The starting design is a 94-residue minibinder that sits against the PDZ domain of human PDZ domain-containing protein 7. Its last strand pairs with a target strand, while its second helix leans on a target helix.

Target sequence: SVRVEKSPAGRLGFSVRGGSEHGLGIFVSKVEEGSSAERAGLCVGDKITEVNGLSLESTTMGSAVKVLTSSSRLHMMVRRMGR

Starting binder sequence: SNEEDARRAVEEVKKEGGIVWLKMMIGPTEEVVRRVLDIIKKYVDKNALVTEDNLEKMLEEIAGLPQGTLLLHFRLEKMKDGRIRVRYFWILVL

A model of the two together, with the target as the first chain:
Amino acid sequence: SVRVEKSPAGRLGFSVRGGSEHGLGIFVSKVEEGSSAERAGLCVGDKITEVNGLSLESTTMGSAVKVLTSSSRLHMMVRRMGR
Amino acid sequence: SNEEDARRAVEEVKKEGGIVWLKMMIGPTEEVVRRVLDIIKKYVDKNALVTEDNLEKMLEEIAGLPQGTLLLHFRLEKMKDGRIRVRYFWILVL
Repeated sequence: SVRVEKSPAGRLGFSVRGGSEHGLGIFVSKVEEGSSAERAGLCVGDKITEVNGLSLESTTMGSAVKVLTSSSRLHMMVRRMGR
Repeated sequence: SNEEDARRAVEEVKKEGGIVWLKMMIGPTEEVVRRVLDIIKKYVDKNALVTEDNLEKMLEEIAGLPQGTLLLHFRLEKMKDGRIRVRYFWILVL
């Protein structure tokens, strides 16, 4: 699991893309150098399967946005691709 | 602005006959995402095609939505019959 918190500036330090409307899970597309996300070990290509107890396995981008922006602290389950 | 970028993209796709990329910055809420998808469905047919006039209307409606950190990328391709093929994807910046 990965735990990411907002910095004092209010950013988590990563970007995602995907969504079930495109037949995709929710994937990390960018991790900002020096960010909370980087320090927490999040990597580009990680599939986010759960956030704060809520599944992102088959969510639209809209539902993922609601979950990912609703808290300053995210407890995420990720599946690391390409291992 | 999203509105200026949308107008430029429409003008470019009409003139060039190729592929035009357009990026809009959209408010990162579930409601705004749903509104975008409803607007796209309203104008784009089942073959991912839209007329030039309806493309302009569609993009104006989307550009009028709240702005923010959800990136909406369009790939617009003018077909030989003059209709535009529309593809899109999201990037959410956190």

Binder L92 and L94 hydrogen-bond to the target through their backbones and tuck their side chains into a hydrophobic groove lined by target L12, F14, V16, V65 and L68. All structures and binding outcomes here are computed predictions, not measurements. Each round makes its swaps on the baseline, the best binder so far.

Judge the E30->Q + L92->V variant: does binding drop? Binder E30 forms a salt bridge with target K66, and L92 rests against target V16, V65 and L68.

Prediction: Yes, it drops sharply. The model cannot place this binder reliably, so its contacts are unknown. Losing a charge pair and shortening a groove residue could both contribute.

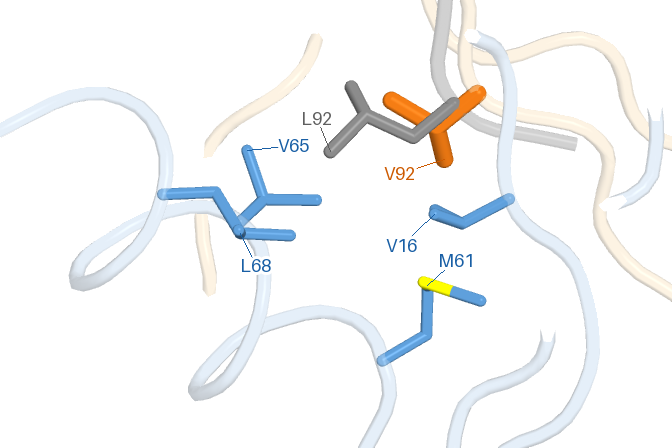
L92->V near target V16, M61, V65 and L68, with the old side chain gray, the new one orange and target residues blue. In every panel, a dashed line is a polar contact in that particular model; a bond that most other predictions lack is treated as absent in the text.

True or false: F89->A + L92->W would cost some binding. Binder F89 lies against target R17, and L92 occupies the groove.

Prediction: True, binding is lost. A89 only grazes target R17, while W92 keeps the leucine's contacts and adds target T69. Lost packing at 89 or excess bulk at 92 may be responsible.

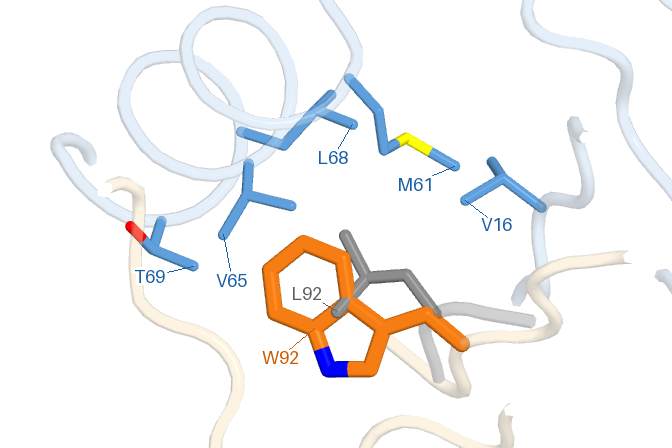
L92->W among target V16, V65, L68 and T69.

How does L71->E + W90->F affect affinity? Binder L71 has no lasting target contact, while W90 touches target M61 and hydrogen-bonds to target E21.

Prediction: Affinity increases, and both swaps enter the baseline. F90 gives up the hydrogen bond but stays on target M61, and binder L92 gains target T69. The smaller ring may fit more easily, though E71, still off the interface, could act indirectly.

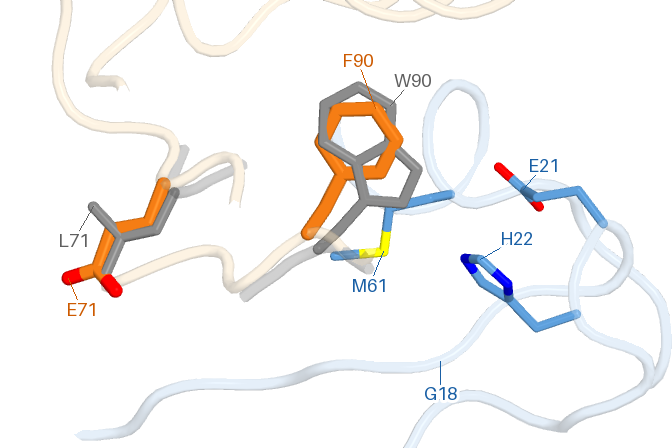
W90->F + L71->E, with target G18, E21, H22 and M61.

F90->L + L94->Q: good idea or bad idea for binding? Binder F90 meets target M61, and L94 nestles among target L12, F14 and L68.

Prediction: Bad idea; binding drops. L90 still reaches target M61, and Q94 trades packing against target L68 for a hydrogen bond to its backbone. A polar amide probably suits this oily pocket poorly, and losing the ring at 90 may also matter.

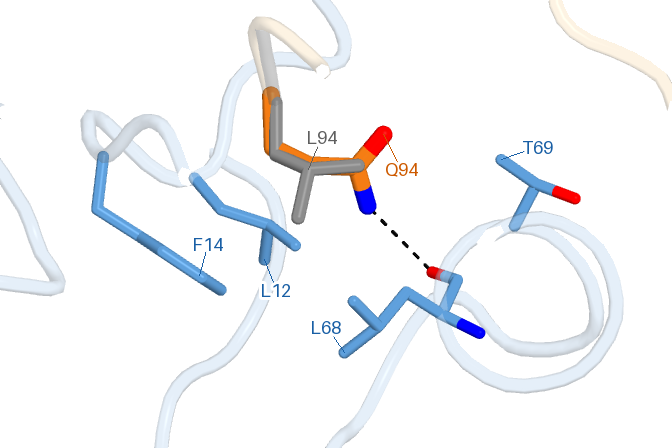
L94->Q beside target L12, F14, L68 and T69.

Is L37->F + I91->T likely to harm binding? Binder L37 brushes target E21, and I91 skims target S15, V16, R17 and S29.

Prediction: Yes, likely harmful. F37 now presses on target E21, while T91 keeps the same light contacts. These changes do not explain the loss.

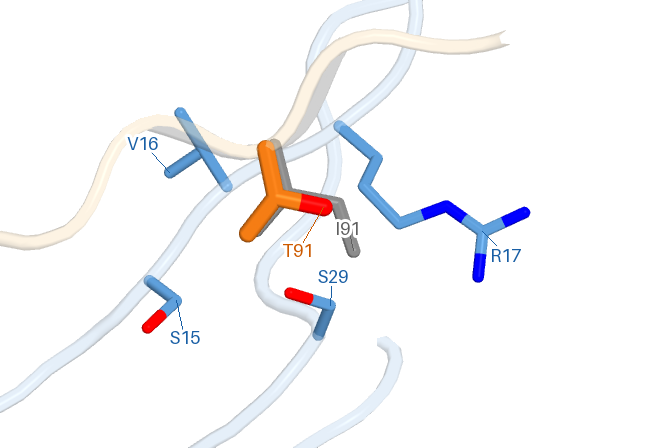
I91->T facing target S15, V16, R17 and S29.

Judge E30->P + L94->F: does binding drop? Binder E30 contacts target G62, S63 and K66, and L94 fills the pocket at the groove's end.

Prediction: Yes, steeply. P30 loses the salt bridge to target K66 and the hydrogen bond to target S63, while F94 additionally reaches target V16 and L74. Proline may disturb the binder's helix, and the ring may crowd the pocket.

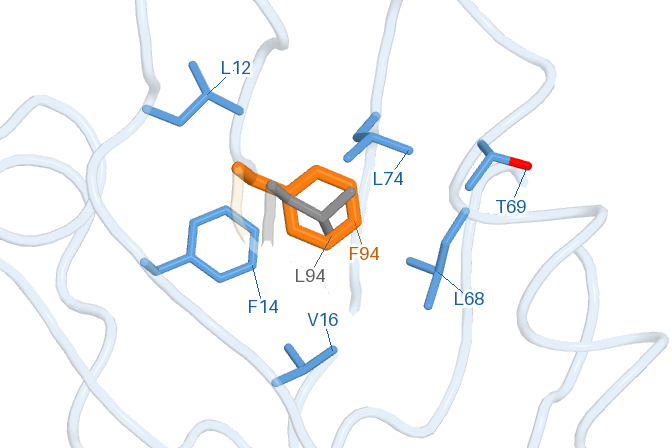
L94->F among target L12, F14, V16, L68 and L74.

True or false: L70->E + L94->G would weaken binding. Binder L70 leans on target V65, and L94 on target L12, F14 and L68.

Prediction: True, and by a wide margin. No dependable bound arrangement emerges. Glycine would leave the pocket empty and glutamate would put a charge beside a hydrophobic residue, both plausible costs.

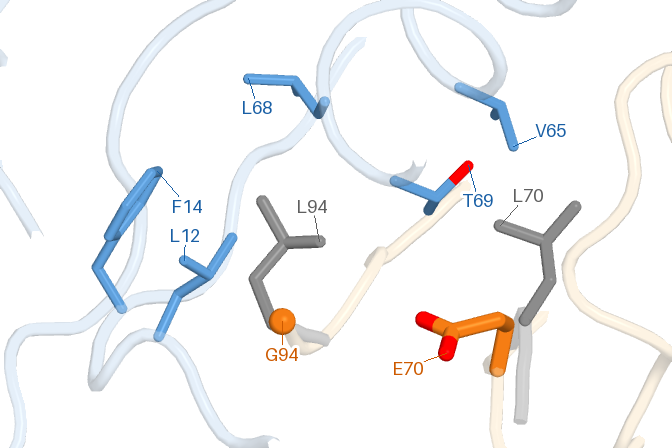
L94->G + L70->E, with target L12, F14, V65 and L68.

What does L70->M + V93->H do to affinity? Binder L70 sits against target V65, and V93 makes only glancing contact with target F14 and S15.

Prediction: Affinity increases, and this becomes the baseline. H93 hydrogen-bonds to target S15, M70 eases away from target V65, and binder R87 gains a salt bridge with target E21. A polar partner for the serine is a plausible benefit, but the two swaps cannot be separated.

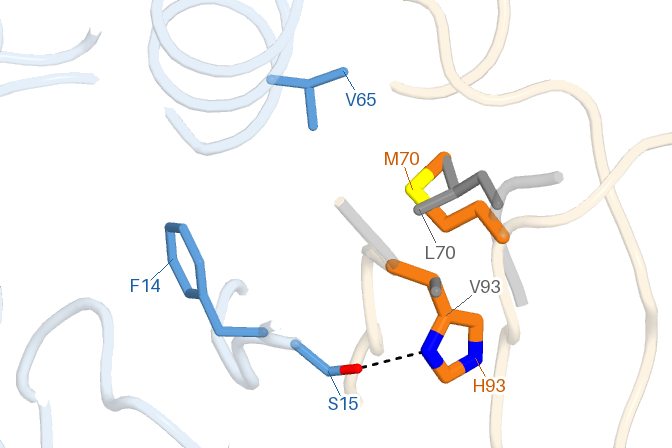
V93->H + L70->M near target F14, S15 and V65.

F89->E + L94->F: good or bad for binding? Binder F89 rests on target R17, and L94 sits in the end pocket.

Prediction: Bad; binding falls a long way. E89 gains a salt bridge with target R17 and a hydrogen bond to target H22. However, as F94 reaches target V16 and L74, it leaves target L12, and binder L92 loses its packing against target V16 and L68. Disturbed groove packing may outweigh the polar gains.

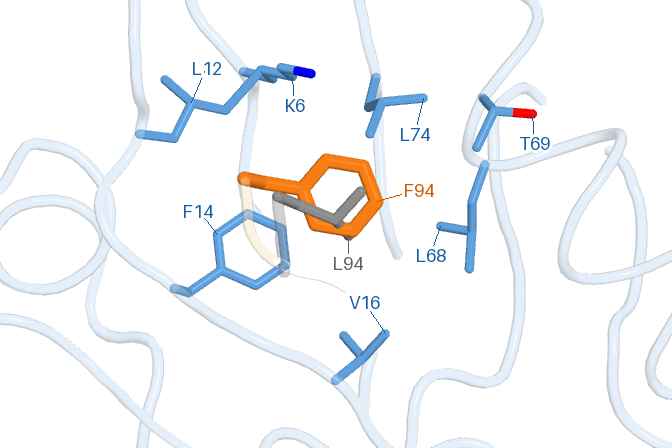
L94->F with target L12, F14, V16, L68 and L74.

Is V33->R + F90->E likely to be harmful? Binder V33 touches target M61 and G62, while F90 touches target G19 and M61 and shares a backbone hydrogen bond with target G18.

Prediction: Yes, likely very harmful. The binder shifts position. R33 forms a salt bridge with target E21, but E90, though hydrogen-bonded to target H22, brings a like charge near that same glutamate. Charged side chains probably suit the patch around target M61 poorly.

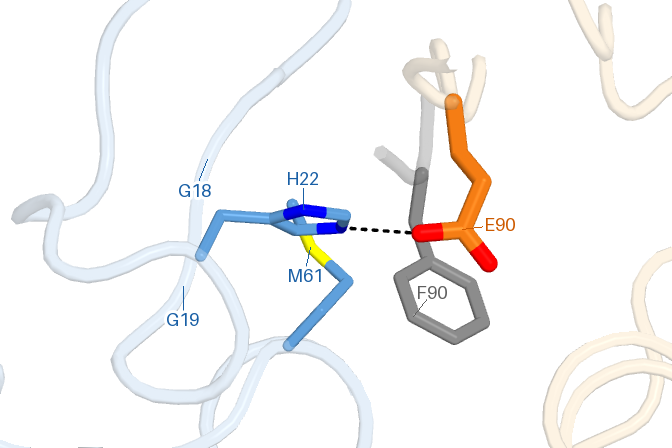
F90->E beside target G18, G19, H22 and M61.

Judge E30->K + F90->W: does binding drop? Binder E30 pairs with target K66, and F90 lies on target G19 and M61.

Prediction: Yes, it drops. Binder K30 puts a positive charge next to target K66, and W90 extends to target V16 and I26. Repulsion, an oversized ring or both could account for it.

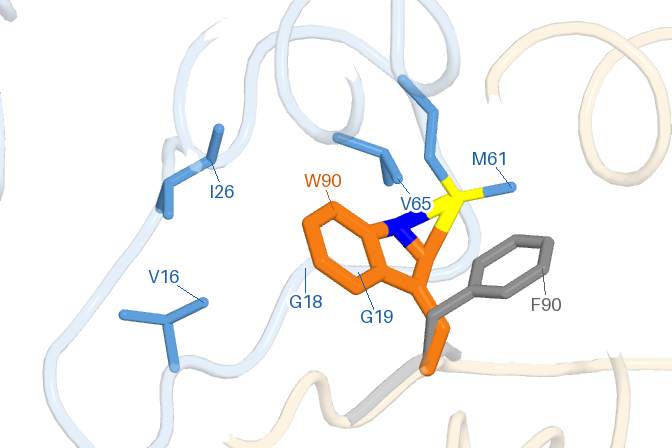
F90->W among target V16, G18, I26 and M61.

True or false: G27->P + A48->G would cost binding. Binder G27, in a loop, has no regular target partner, and A48 just grazes target E21.

Prediction: False; binding is about the same, and the baseline stays. Neither new residue holds a target contact, which probably explains the indifference.

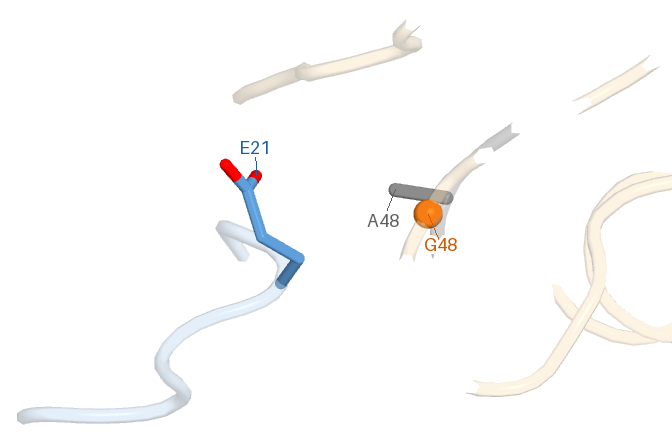
A48->G near target E21.

What is the effect of P28->V + F89->Y on affinity? Binder P28 brushes target V65 and T69, and F89 lies along target R17.

Prediction: No discernible effect, so neither swap is kept. V28 remains peripheral, while Y89 keeps target R17 and adds target S20. Either ring seems acceptable here. Binder E30 loses its salt bridge, suggesting that this pairing is not essential.

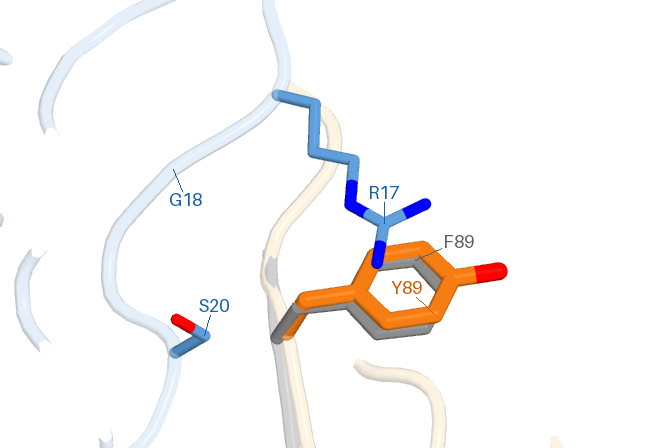
F89->Y beside target R17, G18 and S20.

F89->V + L92->K: good idea or bad idea? Binder F89 touches target R17, and L92 spans target V16, V65, L68 and T69.

Prediction: Bad idea; binding drops. V89 still meets target R17. K92 keeps its backbone hydrogen bond but packs only against target V65, probably because the hydrophobic groove offers its charge no partner.

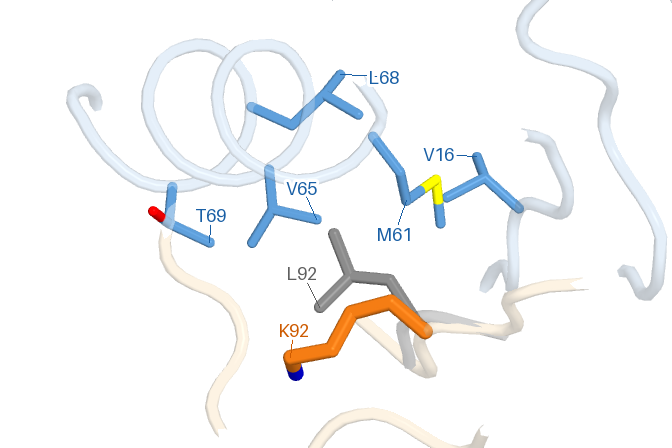
L92->K near target V16, V65, L68 and T69.

Is A48->N + L92->V likely to hurt binding? Binder A48 lightly touches target E21, and L92 fills the middle of the groove.

Prediction: Yes, likely harmful. N48 makes no lasting contact. V92 touches target V16, M61 and V65 but loses target L68 and T69, so valine may be too short for this site.

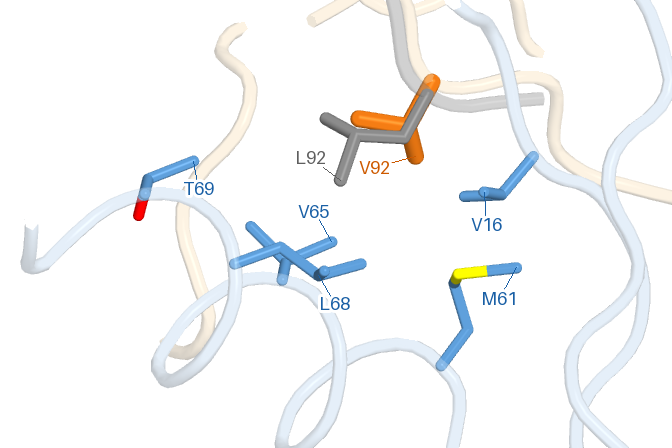
L92->V with target V16, M61, V65, L68 and T69.

Judge R87->H + F90->H: does binding drop? Binder R87 pairs with target E21, and F90 contacts target G18, G19 and M61.

Prediction: No, it holds about steady, and the baseline is unchanged. H87 loses the salt bridge, and H90 retains only target M61. A compact ring there may be enough, or new packing by binder L37 and M70 may compensate.

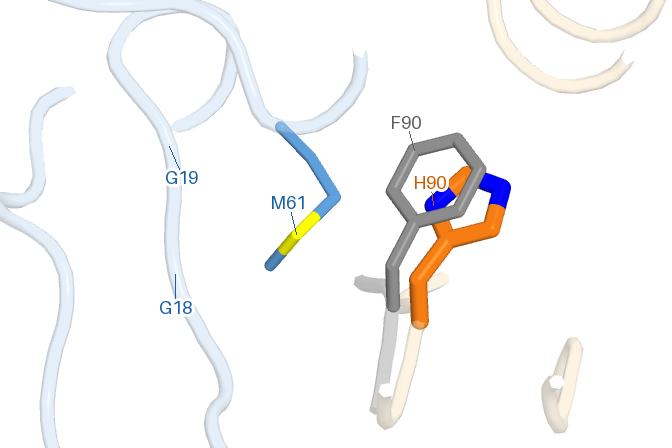
F90->H beside target G18, G19 and M61.

True or false: H73->W + H93->R would give up some binding. Binder H73 has no persistent target contact, while H93 hydrogen-bonds to target S15.

Prediction: True, binding weakens. W73 stays off the interface, and R93 merely skims target F14 and S15. The missing hydrogen bond is a plausible cause, though binder R87, Y88 and F90 lose contacts too.

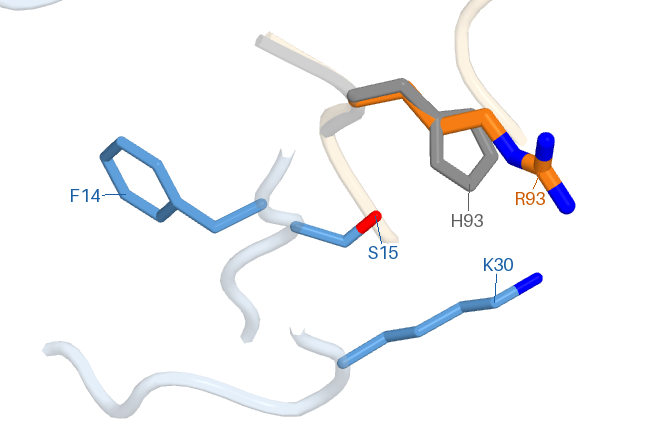
H93->R near target F14, S15 and K30.

How does affinity respond to F89->L + L94->F? Binder F89 leans on target R17, and L94 on target L12, F14 and L68.

Prediction: Affinity decreases. L89 touches target R17 and G18. F94 adds target V16 and L74, while binder L92 again loses packing against target V16 and L68. The ring appears to gain its contacts at the expense of the overall fit.

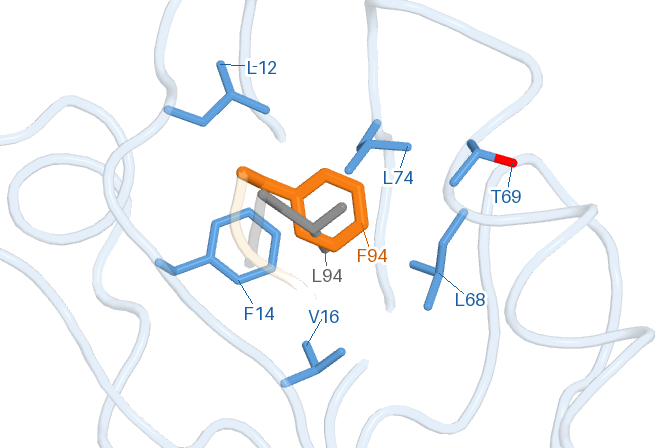
L94->F surrounded by target L12, F14, V16, L68 and L74.

F89->Y + L92->F: good or bad for binding? Binder F89 meets target R17, and L92 meets target V16, V65, L68 and T69.

Prediction: Bad; binding drops. Both new residues keep those partners, but binder R87 loses its salt bridge and F90 its backbone hydrogen bond. Since Y89 is tolerated in an earlier round, extra bulk at 92 is the likelier cause.

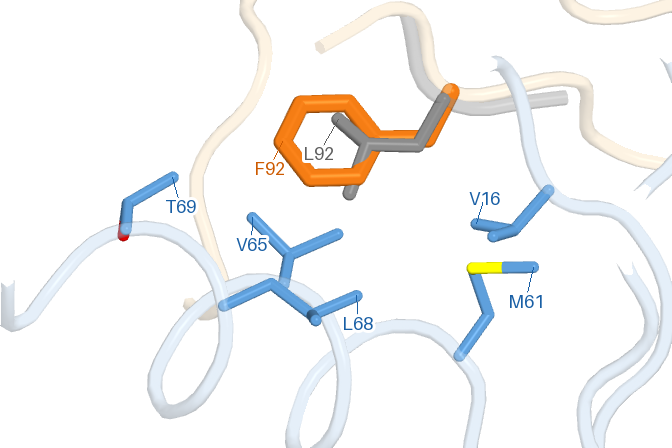
L92->F among target V16, V65, L68 and T69.

The best design overall carries L70->M + L71->E + W90->F + V93->H. It is predicted to bind far better than the start, with a confidently modelled interface.

Its sequence: SNEEDARRAVEEVKKEGGIVWLKMMIGPTEEVVRRVLDIIKKYVDKNALVTEDNLEKMLEEIAGLPQGTMELHFRLEKMKDGRIRVRYFFILHL

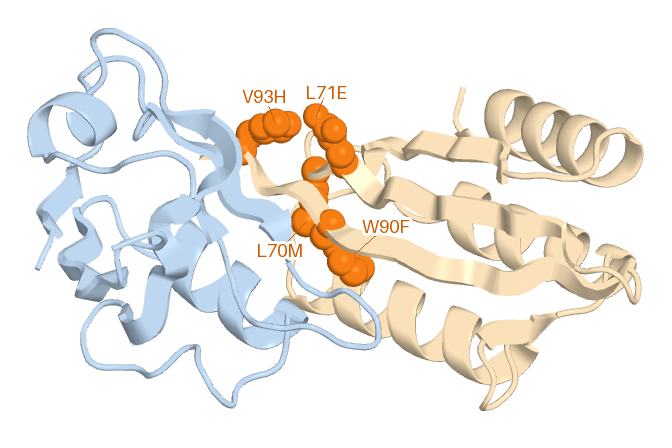
The final complex, with the target pale blue, the binder pale orange and side chains that differ from the start as orange spheres.

What does this target want from a binder? The predictions favor a terminal strand whose backbone pairs with target G13, F14, V16 and G18, with leucines at binder positions 92 and 94 filling the groove. Every variant replacing either leucine fares worse, though each also carries a second swap.

Around those anchors, they favor a compact ring at binder 90 against target M61, histidine at 93 to hydrogen-bond with target S15, and phenylalanine or tyrosine at 89 along target R17. Glutamate at binder 30 complements target K66, while the loop positions 27 and 28 appear tolerant. The predictions argue against larger, smaller or polar side chains in the two leucine sites, and against like charges beside target E21 or K66. A side chain that touches more of the target does not necessarily fit it better.